The target is an iron-containing alcohol dehydrogenase from Enterobacteriaceae, and its sequence here may represent just one domain. The site is mostly helical, with aromatic and aliphatic side chains alongside charged and polar ones.

Target sequence: MAIGQEITALYGIDHARTLAIVMPALWRLCKKEKAEKLAQYGARVWNIPESDSEKMADEAINATVEFFEQMGVKTRLSDYGLGAEDISAVIGKLKEHGHIALGEHGKITAEVAETILNMAL

Starting design, an 81-residue minibinder: NPALEYPQSIKASGNIALALVLVVVLWKVILEAPPGMSDKEIEAKAKDTKAEGKRVAKELGGVSDKEVDEMVELFKNTLQP

In silico complex, binder last:
Amino acid sequence: MAIGQEITALYGIDHARTLAIVMPALWRLCKKEKAEKLAQYGARVWNIPESDSEKMADEAINATVEFFEQMGVKTRLSDYGLGAEDISAVIGKLKEHGHIALGEHGKITAEVAETILNMAL
Amino acid sequence: NPALEYPQSIKASGNIALALVLVVVLWKVILEAPPGMSDKEIEAKAKDTKAEGKRVAKELGGVSDKEVDEMVELFKNTLQP
């Protein structure tokens, strides 16, 4: 994922750890599109008894975040001392690379990435 | 939170490296999986996810090939209808 790779490049955070920051926010952003898959995940992995797909997706994401936190894997930019200025730096790098790689193959716009990063703050 | 119920294989390990392998596996399985995958596509995706999980496990240490296999199998079954 390009967002996680830029965080690693700028701040030296392990790529897997950057996925634990970005992935929950991305899932929340894509929740409606991924609701059935996330609900299936929540039911089968976390045994969540919720029947509403979007609510189940929320609970599945929350359970995943809580599991990472219990294992000592932080899920927030602020947990690494990163704030709004660091989001701006990441967006600046994505715009630089996204300008070169924009188009149908560019999966996330700078605006979507900013939304994701603010959700992960 | 002890109120949450964890899968058996995940409960057996509290290792940070295992949690990071799980993040990679979850990312590949949930975020990148196409909708409506056939059994052959699920198996191909599971093989690709296993290879990536084992690569990360070697870099992080503390997670065996067996543990990666068990996690991927659990999440492969999540993709089935």
């Amino acid at each position: 994922m390009a967002i996680g790779q830029e965080i690693t490049a700028l701040y030296g955070i392990d790529h897997a750890r950057t996925l634990a920051i970005v992935m929950p926010a991305l899932w929340r952003l894509c929740k409606k599109e991924k609701a059935e898959k996330l609900a299936q995940y929540g039911a089968r992995v976390w045994n969540i008894p919720e029947s509403d797909s979007e609510k189940m997706a929320d609970e599945a994401i929350n359970a995943t975040v809580e599991f990472f936190e219990q294992m000592g894997v932080k899920t927030r930019l602020s947990d690494y001392g990163l704030g709004a200025e660091d989001i701006s730096a990441v967006i600046g790098k994505l715009k630089e690379h996204g300008h070169i790689a924009l188009g149908e193959h560019g999966k996330i716009t700078a605006e979507v990435a900013e939304t994701i990063l603010n959700m992960a703050l | 939170n002890p109120a949450l119920e964890y899968p058996q294989s995940i409960k057996a390990s509290g290792n940070i490296a295992l949690a990071l392998v799980l993040v990679v596996v979850l990312w590949k399985v949930i975020l990148e999986a196409p909708p409506g995958m056939s059994d052959k596509e699920i198996e191909a995706k599971a093989k690709d996810t296993k290879a990536e999980g084992k690569r990360v496990a070697k870099e992080l240490g503390g997670v065996s090939d067996k543990e990666v296999d068990e996690m991927v199998e659990l999440f492969k079954n999540t993709l089935q209808p």

All structures and binding effects described here come from computation, and none has been measured. Each step makes substitutions in the binder, working from the best design so far and being compared with it.

Would L22D, replacing a helix 2 leucine that rests against target F67 and F68, be predicted to weaken binding? Yes, greatly, and no reliable pose emerges. Burying a charged carboxylate against these rings is probably costly.

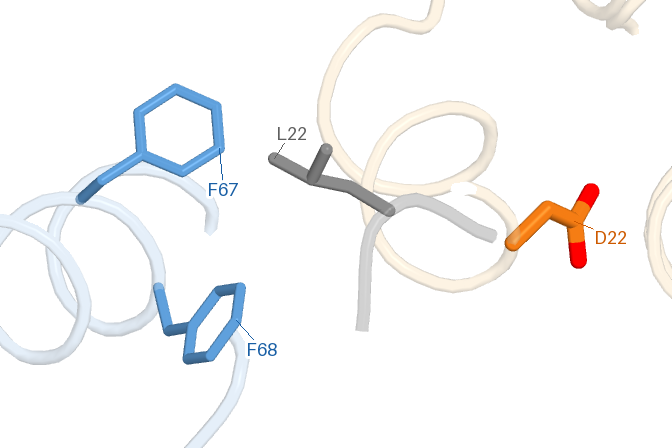
L22D laid onto the earlier pose near target F67 and F68, with the old side chain gray, the new one orange and target residues blue. In every panel, a dashed line is a polar contact in that particular model; the discussion ignores those that don't recur across predictions.

Before ordering L26N, which changes a helix 2 leucine nestled among target M23, W27, Y41 and F68, should we expect it to hurt? Yes, predicted binding suffers badly, and the binder's placement becomes uncertain. Asparagine is close to leucine in size, but its amide likely lacks good hydrogen-bond partners here.

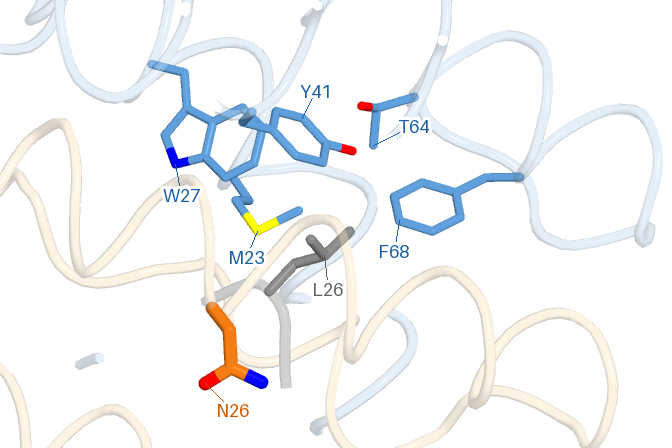
L26N laid onto the earlier pose among target M23, W27, Y41 and F68.

Is N1Y+V23K predicted to bind more strongly, given that the binder's terminal N1 hydrogen-bonds to target E66 and its helix 2 V23 touches target L19, A20 and F68? No, far more weakly, with no dependable pose. A buried lysine is a plausible cause, though the tyrosine may contribute.

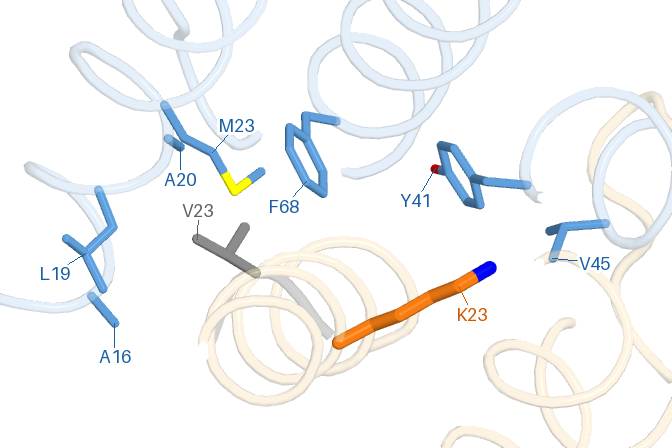
V23K laid onto the earlier pose near target L19, A20 and F68.

Is F75H+Q80K bad news for predicted binding, when F75 in binder helix 4 leans on target Y41 and V45, and Q80 in the tail makes backbone hydrogen bonds with target Q40 and R44? No, binding is predicted to rise. H75 only grazes target V45, K80 keeps the backbone bonds, and binder K11 gains a hydrogen bond to target Q70. The binder may settle slightly differently, but neither substitution can be credited alone. Both are carried forward.

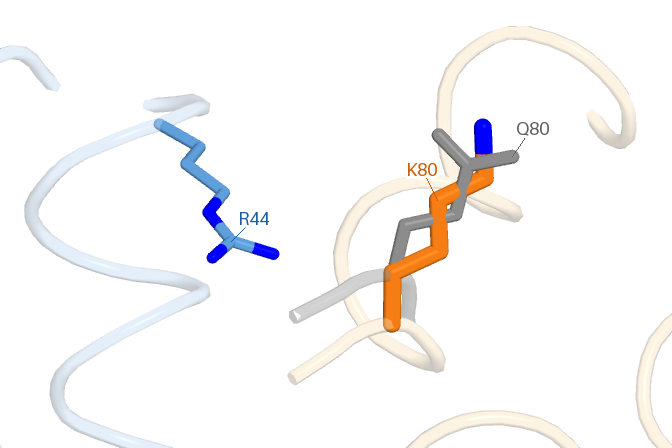
Q80K beside target R44.

Would L20I+I30Y be expected to bind less well, with both changes in helix 2, where L20 touches target A16, R17 and V73, and I30 touches target W27, L38 and Y41? Yes, less well. I20 keeps the same partners, while Y30 loses target L38 and a backbone bond to target K34. The ring may fit poorly, although isoleucine's branching could also matter.

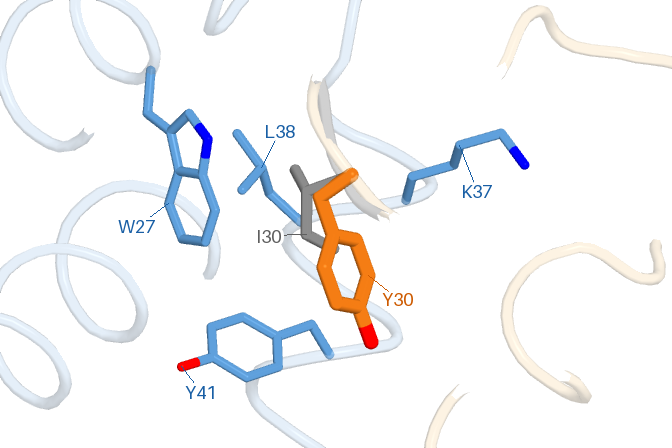
I30Y among target W27, K37, L38 and Y41.

Should we expect harm from V23F, which enlarges the binder valine lying against target L19, A20, M23 and F68? Yes, predicted binding drops sharply. F23 reaches target W27 and T64 but leaves A20, while binder L26 and W27 lose some of their packing. The ring probably crowds a space suited to valine.

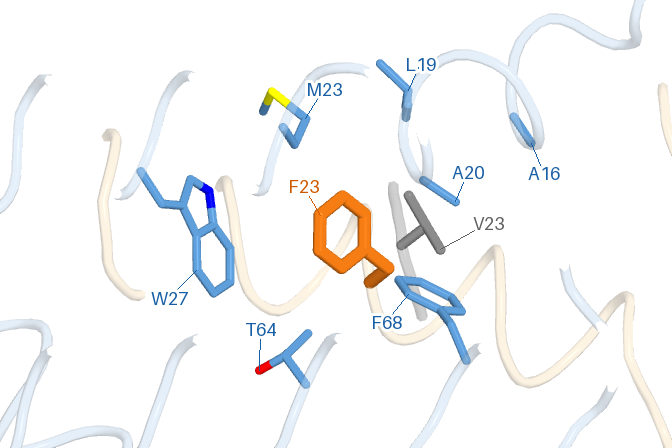
V23F among target L19, A20, M23, W27, T64 and F68.

Does K11Y give a stronger predicted binder by replacing the helix 1 lysine that hydrogen-bonds to target Q70 and touches M71? No, a roughly equivalent one, and it is not kept. Y11 lies against target F67 instead, so new aromatic packing may offset the lost contacts.

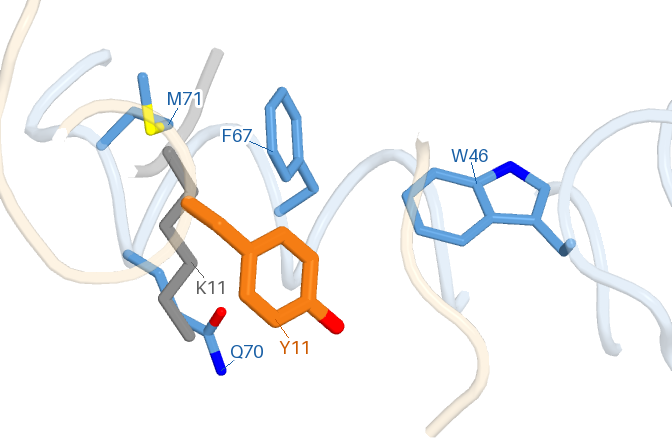
K11Y near target F67, Q70 and M71.

Is L20M, at the binder leucine touching target A16, R17 and V73, bad news in the model? Yes, predicted binding suffers. Methionine keeps target A16 and R17 but loses V73, suggesting that leucine's forked tip fills this spot better than a flexible, unbranched chain.

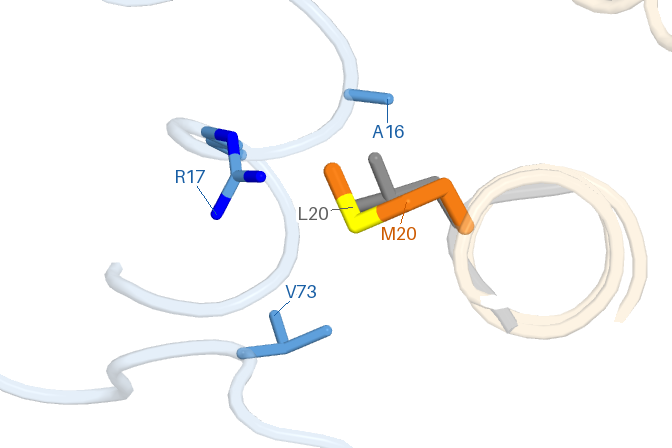
L20M beside target A16, R17 and V73.

Would V29F, at a helix 2 position with no consistent target contact, lower predicted binding? No, it is predicted to bind better and is carried forward. F29 only brushes target K37, but binder I30 now meets K37 and binder L79 meets target Y41. The benefit may be indirect, through the binder's own packing.

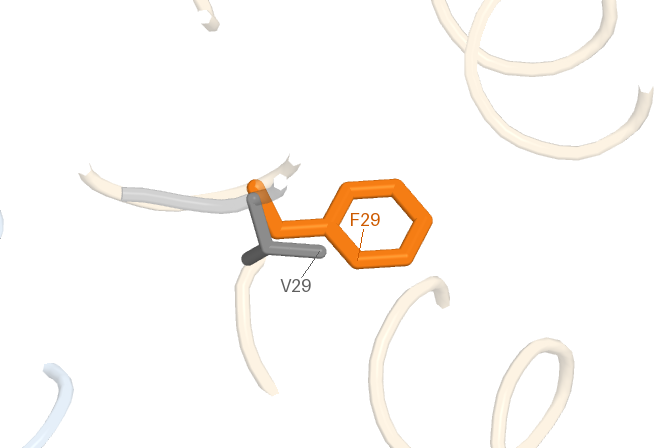
V29F, with no target residue near enough to be drawn.

Before ordering I10F+L26I, should we expect a cost from changing helix 1 I10, against target F67 and M71, and helix 2 L26, against target M23, W27 and Y41? Yes, a large predicted cost. F10 loses target F67 and scarcely reaches M71, while I26 trades target Y41 for F68. Both remain hydrophobic, so shape is the likely problem, at either position or both.

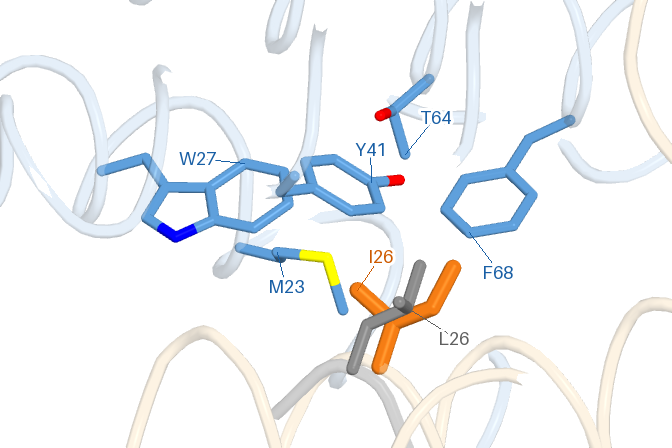
L26I among target M23, W27, Y41 and F68.

Is L20F+L79Y a stronger binder in the model, given that binder L20 sits on target A16, R17 and V73, and helix 4 L79 touches target Y41 and makes a backbone bond to K37? No, it is predicted to be far weaker and has no trustworthy pose. Either ring might be too bulky.

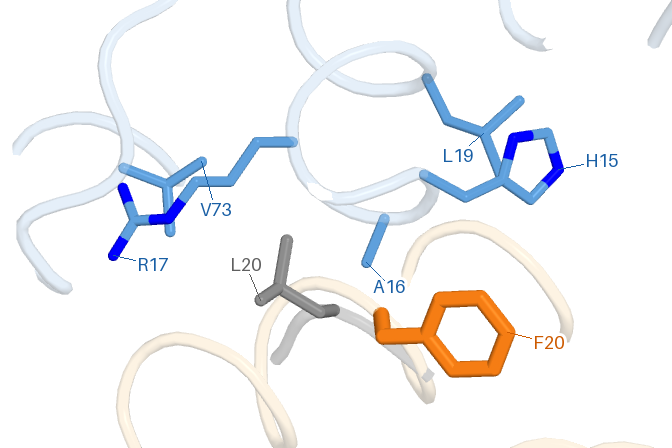
L20F laid onto the earlier pose near target A16, R17 and V73.

Does A19G, removing the helix 2 methyl group that touches target M71, spell trouble for predicted binding? Yes, serious trouble. G19 makes only glancing contact with target F68, M71 and V73. Glycine probably leaves a gap and makes the helix less stable.

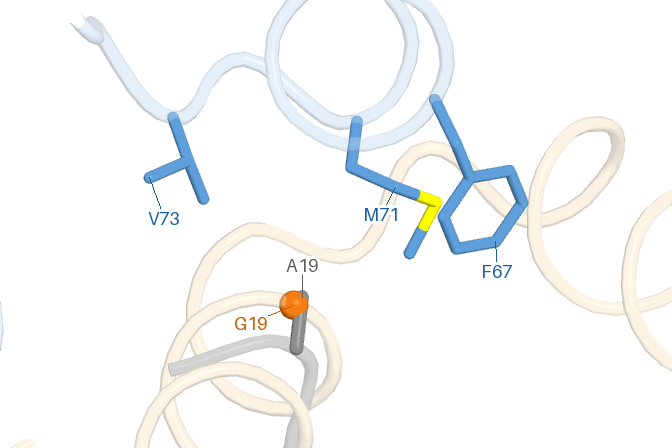
A19G near target F67, M71 and V73.

Would K80W be predicted to bind less well, replacing the tail lysine that makes backbone bonds with target Q40 and R44? Yes, less well. W80 lies against target K37 and those bonds disappear. The large ring seems to draw the tail away from its anchorage.

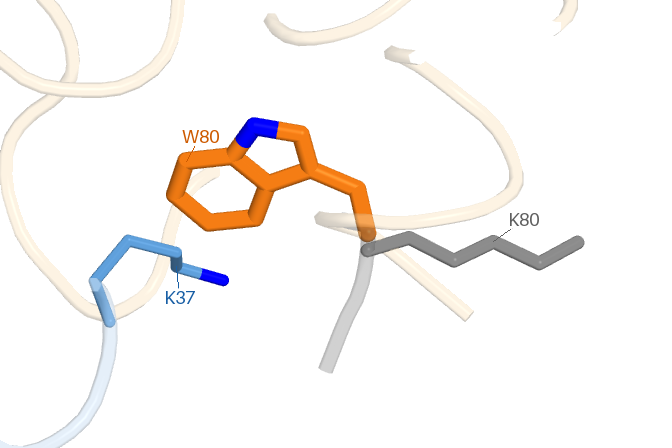
K80W beside target K37.

Should we expect L20P+F29H to hurt, where binder L20 contacts target A16, R17 and V73, and binder F29 just skims target K37? Yes, predicted binding falls steeply. P20 retains only target V73, and H29 has no lasting contact. Proline likely disturbs helix 2, though losing the phenylalanine may add to the damage.

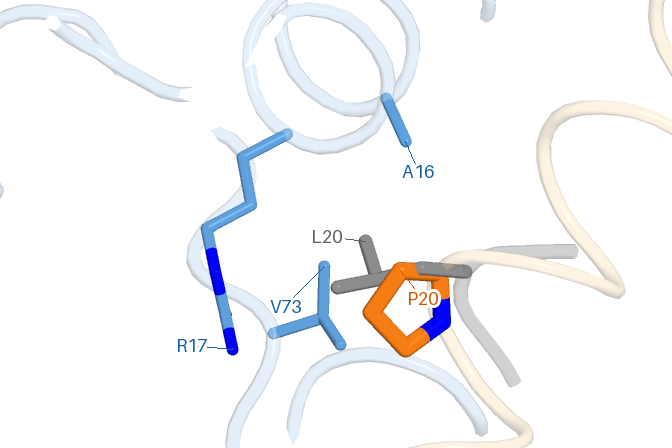
L20P near target A16, R17 and V73.

Is predicted binding stronger with N15D, at a binder loop residue that lightly touches target M71? No, weaker. D15 keeps that faint contact, while binder V23 loses target M23 and the bonds around the binder's tail rearrange. The local contacts do not explain the decline.

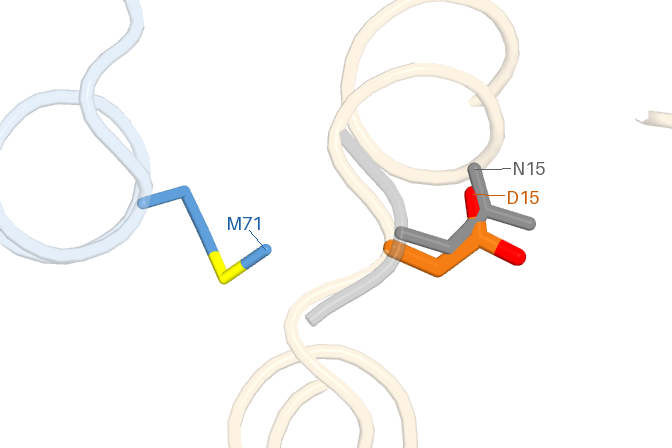
N15D near target M71.

Is P7L, at the helix 1 proline resting on target V45, W46 and F67, bad news for modelled binding? No, predicted binding rises, and the substitution is kept. L7 has the same partners, while binder N1 gains a hydrogen bond to target N47 and binder A3 meets target V45. Leucine may fill the patch more fully and allow a more regular helix.

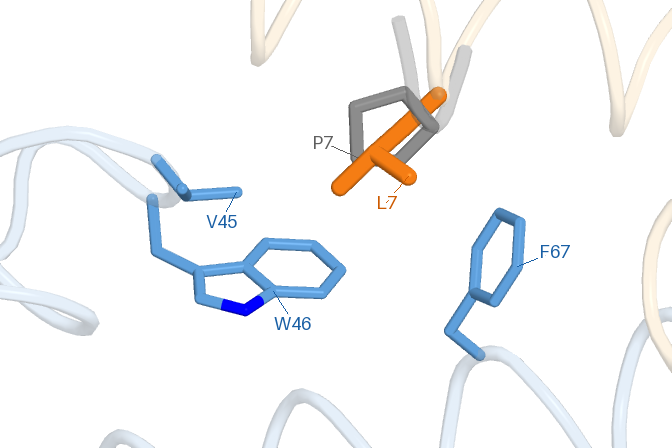
P7L against target V45, W46 and F67.

Would I16N+A33T reduce predicted binding, when helix 2 I16 grazes target R17, M71 and V73, and loop residue A33 makes a backbone bond to target K34? No, it is predicted to bind about as well and is not kept. N16 hydrogen-bonds to target R17 and the backbone of M71 and G72, while T33 gives up target K34 to touch K37. The new bonds may merely repay the cost of displacing water, or the two changes may cancel.

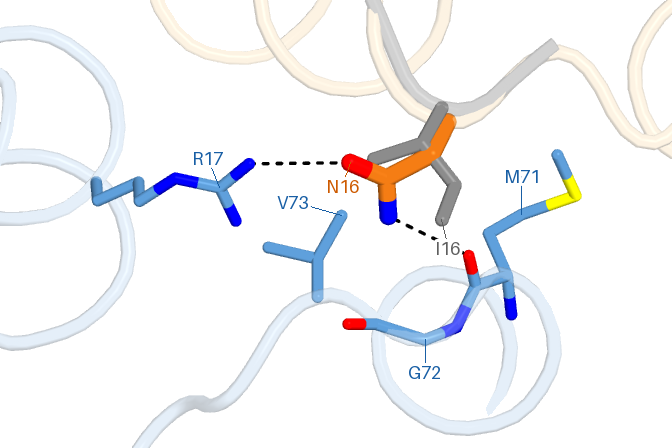
I16N among target R17, M71, G72 and V73.

The best design overall carries P7L+V29F+F75H+Q80K. It is predicted to bind far better than the starting design, and its interface is modelled with confidence.

Final sequence: NPALEYLQSIKASGNIALALVLVVVLWKFILEAPPGMSDKEIEAKAKDTKAEGKRVAKELGGVSDKEVDEMVELHKNTLKP

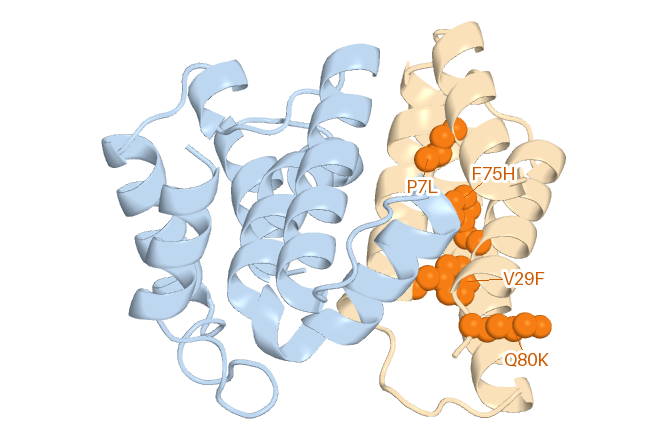
The final complex, with the target pale blue, the binder pale orange and side chains that differ from the start as orange spheres.

For this target, the predictions favor a closely fitted hydrophobic face on binder helix 2. That means alanine at 19 against target M71, leucine at 20 against target A16, R17 and V73, leucine at 22 against target F67 and F68, a small valine at 23, and leucine at 26 against target M23, W27 and Y41. Binder W27, I30 and L31 extend this face, although none was tested alone.

Around that core, the predictions favor leucine at binder position 7 against target V45, W46 and F67, phenylalanine at 29, and H75 together with K80, in a tail that keeps its backbone bonds to target Q40 and R44. Binder position 11 accepts lysine or tyrosine, and 16 and 33 tolerate the polar pair tried. The predictions argue against charged or polar groups in the core, extra bulk at 23 or 80, aspartate at 15, and glycine or proline in the middle of helix 2. Even a swap between hydrophobic side chains can cost predicted binding when the shape changes.